The target was an EthD domain-containing protein from Diaporthales. Its binding site comprised a largely helical surface, an adjoining loop and a strand, and offered both nonpolar side chains and exposed backbone groups.

Target sequence: MASTTSHVTVLYPNKEGYKFDMDYYLKKHMPLVQDKWGSFGLKQYYVTDLRGEDQPYTVTCTLVWEGGLEGFAKGVEAAGAEVMGDVSNFSSEQPLLIKGSVVGTMN

Starting minibinder, 94 residues: ISPAQRAKYERTLRNILYFVFQAAGGDDKLAEKKFAAIVKKIPMGFKLMEQFLEKWEKDKDPLMRRLAKRMLPILRKQMKIDAATGHSNDKANQ

All structures and changes in binding were predicted by computation, and none was measured experimentally.

In helix 1 of the starting binder, Phe19 lay against the target's Phe72, Val76, Met84 and Leu97, while Gln22 hydrogen-bonded to the backbone of that leucine. In helix 2, Ala37, Ile38 and Lys41 gathered around target Glu77. Each variant was made from and compared with the best design so far, called the current lead.

## Variant 1: Asn15Trp

Computed binding went down with Asn15Trp in helix 1. Asparagine had contacted target Gln94, and the larger indole also reached Val87, Ser88, Glu93 and Pro95. However, binder Tyr18 changed partners and Phe19 lost target Phe72 and Val76, so disturbed packing nearby may have offset the added coverage.

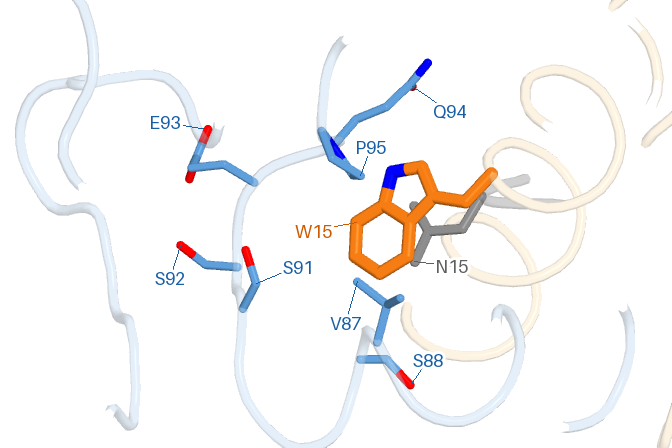
Asn15Trp is shown near target Val87, Ser88 and Gln94, with the old side chain gray, the new one orange and target residues blue. Here and below, any dashes link polar atoms that lie close in one sampled model; the text counts only contacts that most of the models share.

## Variant 2: Ile38Met

The helix 2 mutation Ile38Met was disfavored by the calculation. Methionine left target Glu77 for Val76 and Ala81. These nonpolar partners seemed suitable, so the contacts did not readily explain the decline.

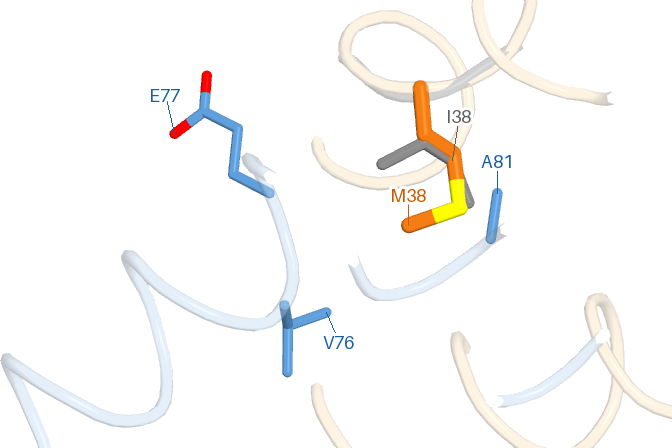
Ile38Met is shown with target Val76, Glu77 and Ala81.

## Variant 3: Arg11Ala and Asn15Tyr

Together, Arg11Ala and Asn15Tyr in helix 1 left computed binding about the same. Position 11 only grazed target Ser88, before and after. Tyr15 kept target Gln94, added Val87, Ser88 and Glu93, and hydrogen-bonded to the backbone of Ser91 and Ser92, but the pair brought no net benefit.

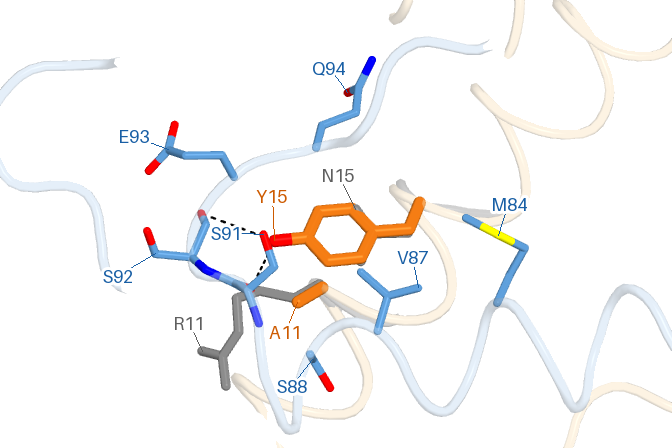
Asn15Tyr and Arg11Ala appear with target Val87, Ser88 and Ser91 through Gln94.

## Variant 4: Thr12Tyr

With Thr12Tyr in helix 1, computed binding went down sharply. Threonine had been in marginal contact with target Gly85 and Ser88. The variant could not be placed reliably on the target, leaving the cause unknown.

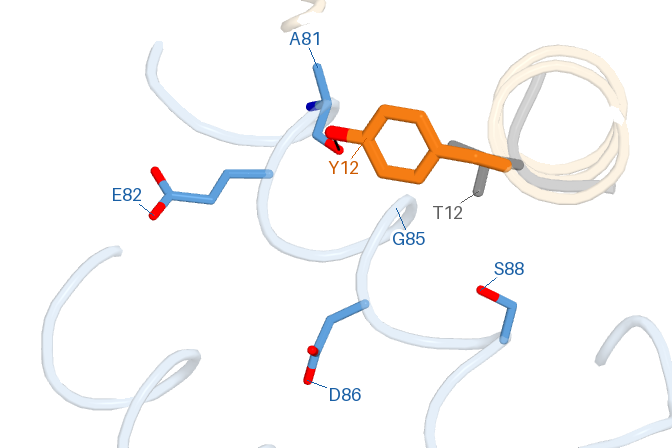
Thr12Tyr is drawn near target Ala81, Gly85 and Ser88.

## Variant 5: Arg11Glu and Gln22Tyr

The calculation strongly disfavored Arg11Glu with Gln22Tyr, and gave no dependable binding arrangement. Gln22 had rested on target Leu96 and Leu97 and bonded to the latter's backbone, whereas Arg11 had hardly engaged the target. Loss of the glutamine amide was a plausible cause, although the charge reversal could also have contributed.

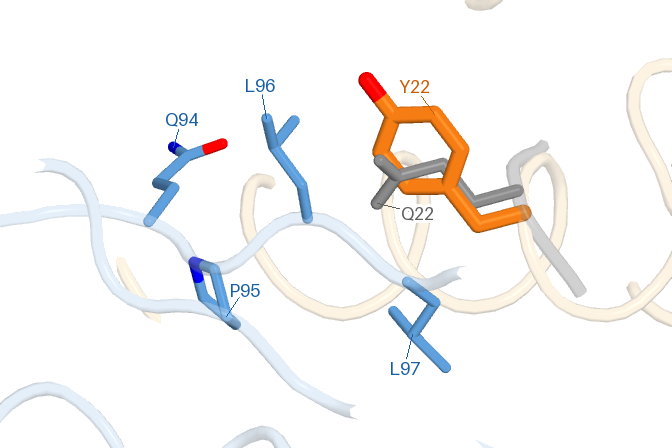
Gln22Tyr is shown beside target Gln94 through Leu97.

## Variant 6: Ala23Arg

Ala23Arg in helix 1 sent computed binding far down. The alanine methyl group had sat against target Phe72. A long, positively charged side chain may have suited this spot near target Lys99 poorly, but the modelled complex was too uncertain to confirm it.

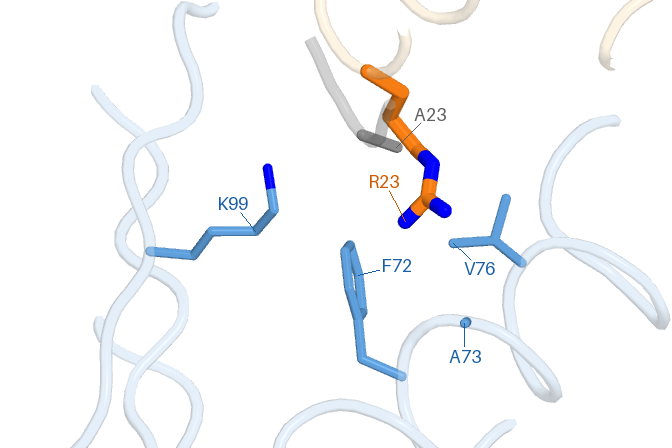
Ala23Arg appears with target Phe72, Ala73, Val76 and Lys99.

## Variant 7: Arg14His and Ala23Glu

Computed binding held steady with Arg14His and Ala23Glu in helix 1. His14 hydrogen-bonded to target Gln94, which arginine had only brushed. Glu23 kept target Phe72, added Val76 and bonded to Lys99 through its own backbone. Position 23 therefore had room for more than alanine, at least in this pairing.

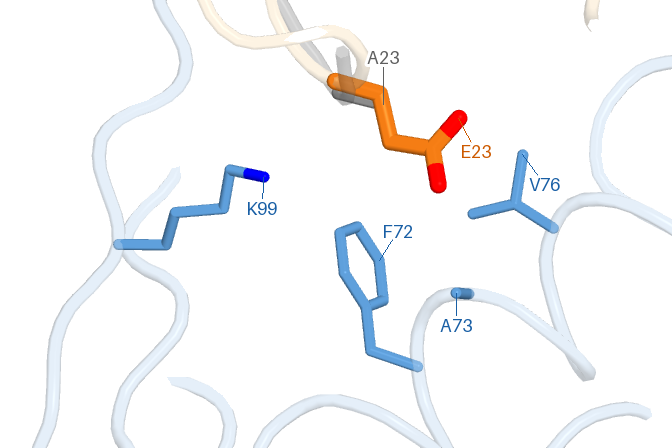
Ala23Glu is drawn with target Phe72, Val76 and Lys99.

## Variant 8: Thr12Trp and Asn15Glu

Thr12Trp with Asn15Glu was neither favored nor disfavored by the calculation. Trp12 lay on target Gly85 and hydrogen-bonded to the Ala81 backbone, while position 15 exchanged target Gln94 for Val87. Binder Arg11 gained a bond to the backbone of target Ser91, but Lys8 lost its bond to target Asn89. The tolerance of tryptophan suggested that bulk alone did not explain the Thr12Tyr result.

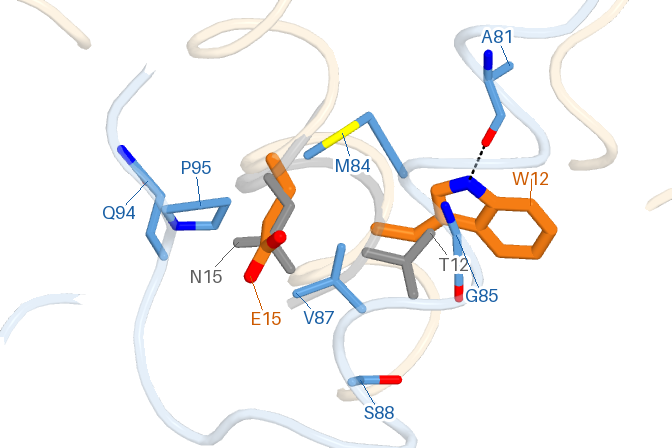
Asn15Glu and Thr12Trp appear with target Ala81, Gly85, Val87 and Gln94.

## Variant 9: Lys34Phe

Computed binding went up sharply with Lys34Phe in helix 2, and this variant replaced the starting design as the current lead. Lysine had scarcely reached target Ala73, whereas phenylalanine packed against Ala73, Val76 and Glu77. Binder Lys33 also gained a salt bridge to target Glu77, and Lys41 a hydrogen bond to the backbone of target Ala78. The ring probably covered nonpolar surface and helped seat helix 2 for these polar interactions.

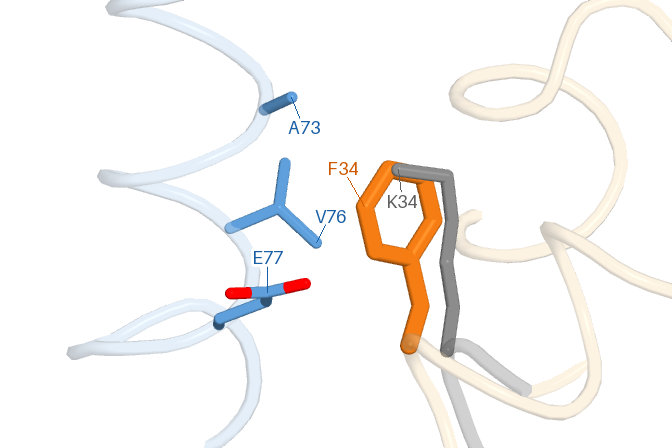
Lys34Phe is shown with target Ala73, Val76 and Glu77.

## Variant 10: Asn15Trp and Asp90Gly

The calculation favored Asn15Trp combined with Asp90Gly, and both were carried forward in the current lead. Trp15 extended the contact with target Gln94 to Val87, Ser88, Ser92 and Glu93. Loop position 90 had no persistent target contact in either form. Binder Phe19 again lost target Phe72 but, unlike in variant 1, kept Val76. The broad indole may have been more useful with Phe34 present, although its effect could not be separated from that of Gly90.

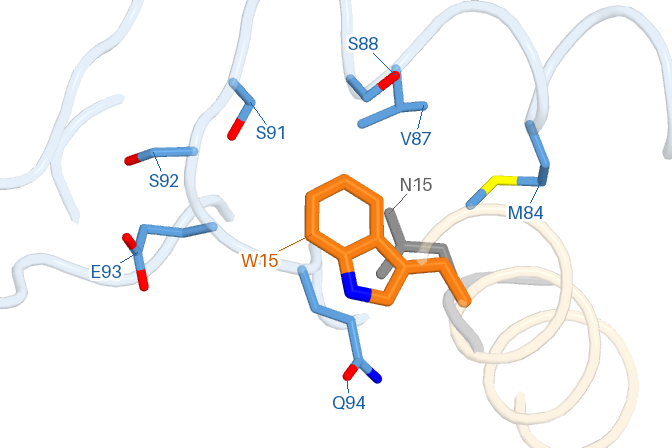
Asn15Trp is drawn with target Val87, Ser88 and Ser91 through Gln94.

## Variant 11: Arg11Lys

Arg11Lys made little difference to computed binding. Both side chains were positively charged and only skimmed target Ser88, consistent with a peripheral role.

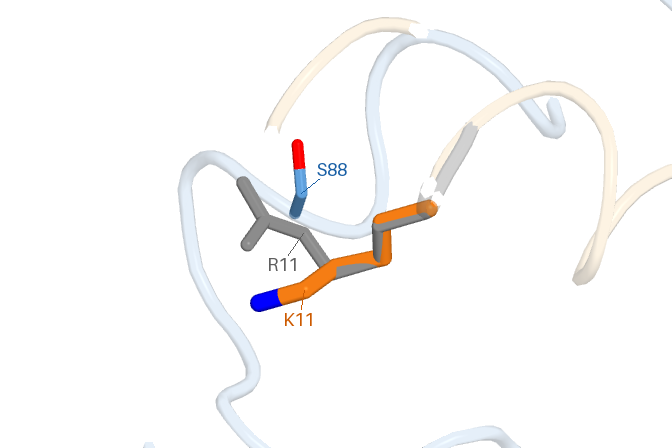
Arg11Lys appears beside target Ser88.

## Variant 12: Ile42Leu

After the loop mutation Ile42Leu, computed binding was essentially unchanged. Leucine made fuller contact with target Ala81, while binder Ile38 traded target Glu77 for Gly80. These and other small rearrangements apparently balanced out.

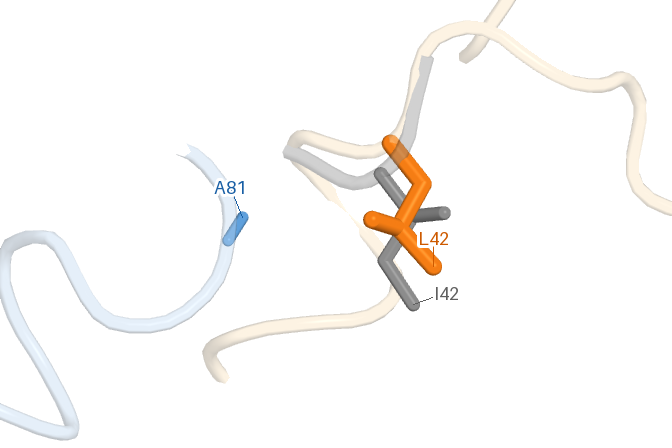
Ile42Leu is shown beside target Ala81.

## Variant 13: Ala23Ser

The calculation was indifferent to Ala23Ser. Serine, also small, preserved the contact with target Phe72, and its hydroxyl gained no hydrogen bond to the target.

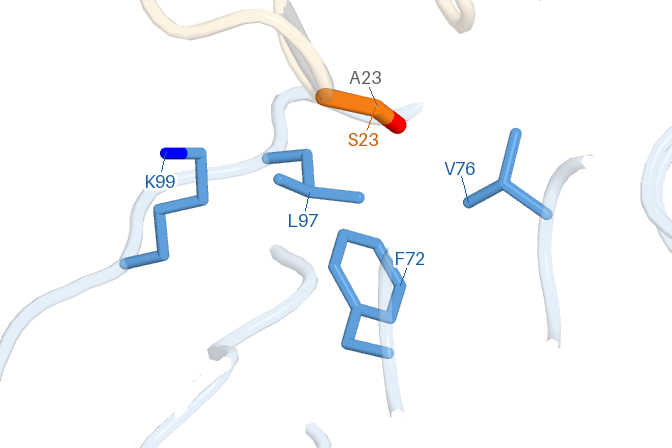
Ala23Ser is drawn with target Phe72, Val76, Leu97 and Lys99.

## Variant 14: Phe19Leu and Gly25Leu

Phe19Leu with Gly25Leu drove computed binding steeply down. Leu19 kept target Val76 and Met84 and added Phe72 and Gly80, but lost Leu97. Binder Gln22 also lost its bond to the backbone of that leucine. Loop position 25 remained barely in reach of target Lys99. A looser hold on the target strand may have caused the decline, through either the altered packing at 19 or the loss of a flexible glycine.

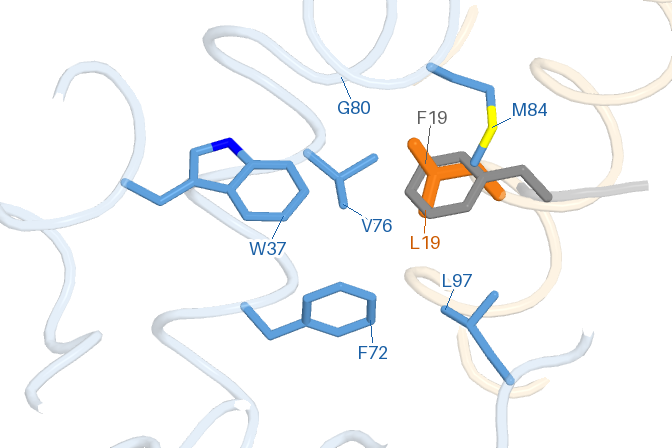
Phe19Leu appears among target Phe72, Val76, Gly80, Met84 and Leu97.

## Variant 15: Phe19Gln

Computed binding stayed about level with Phe19Gln. Glutamine gave up target Val76 and Leu97, but retained Met84, hydrogen-bonded to its backbone and reached Pro95. Binder Ile16 also gained target Met84 and Gly85. These additions may have compensated for the missing ring, and the current lead kept Phe19.

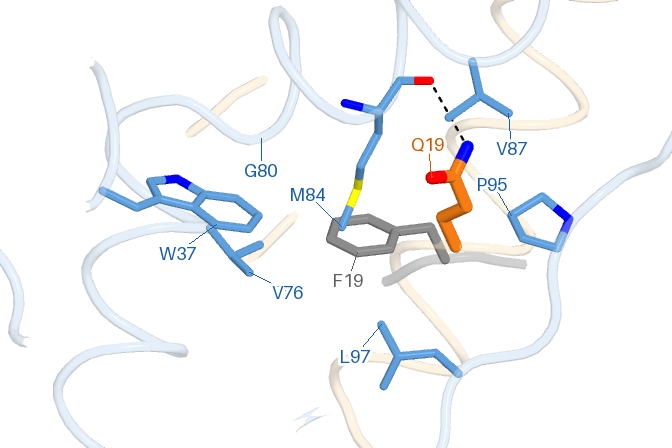
Phe19Gln is shown with target Val76, Met84, Pro95 and Leu97.

## Variant 16: Phe34Leu

Phe34Leu was disfavored by the calculation. Leucine still met target Val76 and Glu77 but missed Ala73, and the salt bridge from binder Lys33 disappeared. Hydrophobicity without the ring's reach thus seemed to be an incomplete substitute.

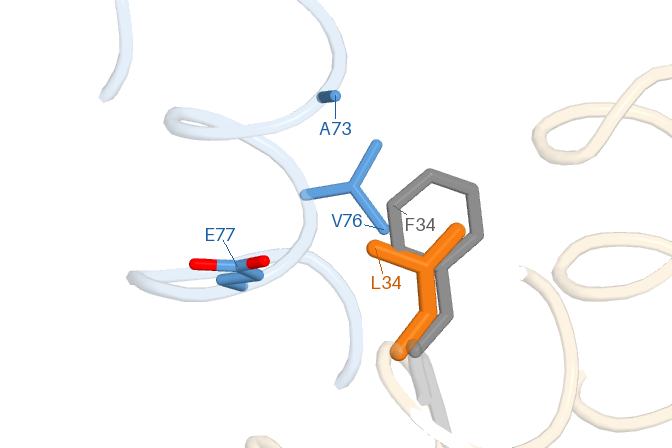
Phe34Leu is drawn with target Ala73, Val76 and Glu77.

## Variant 17: Phe34Met and Lys41Val

Computed binding went far down with Phe34Met and Lys41Val. The binder shifted, and neither new residue kept a stable target contact. The ring's packing, the Lys41 bonds to the backbone of target Glu77 and Ala78, and the binder's Lys33 salt bridge were all lost. Helix 2 probably lost much of its hold, though neither mutation could be blamed alone.

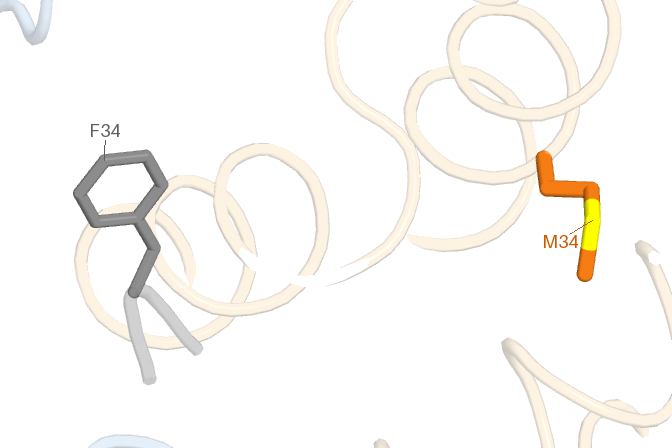
Phe34Met is shown with the old binder overlaid on the new pose and no target residue near enough to draw.

## The resulting design

The best design was variant 10, carrying Asn15Trp, Lys34Phe and Asp90Gly. Its computed binding was far above that of the start, and its interface was predicted with confidence.

Final sequence: ISPAQRAKYERTLRWILYFVFQAAGGDDKLAEKFFAAIVKKIPMGFKLMEQFLEKWEKDKDPLMRRLAKRMLPILRKQMKIDAATGHSNGKANQ

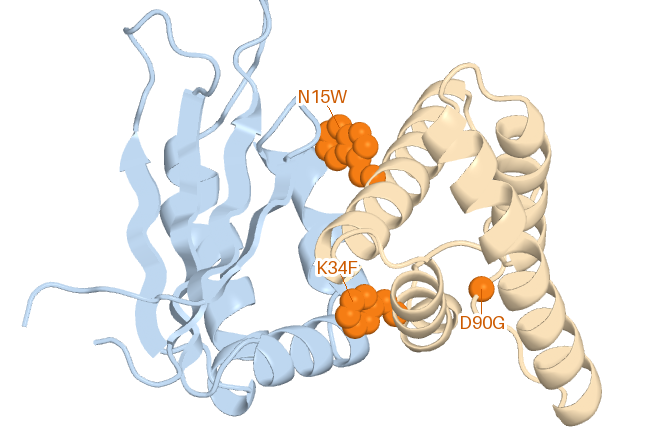
The final complex is shown with the target pale blue, the binder pale orange and side chains that differ from the start as orange spheres.

On binder helix 2, the predictions most clearly favored an aromatic ring at position 34, covering target Ala73, Val76 and Glu77. It was accompanied by lysines at 33 and 41, which engaged the target's Glu77 charge and nearby backbone. On helix 1, the favored design placed Gln22 against the target strand and Phe19 on the nonpolar patch, where a hydrogen-bonding glutamine did about as well. Tryptophan at 15, over the target loop, was favored only alongside Phe34 and Gly90. Position 23 accepted alanine, serine or, with His14, glutamate.

The predictions argued against Tyr12, Arg23, Leu34 and Met38 in the binder, and against the pairs Glu11 with Tyr22, Leu19 with Leu25, and Met34 with Val41. Extra contacts alone often brought no computed gain, and the preferred design added its packing while preserving the hydrogen bonds to the backbone of the target's strand and helix.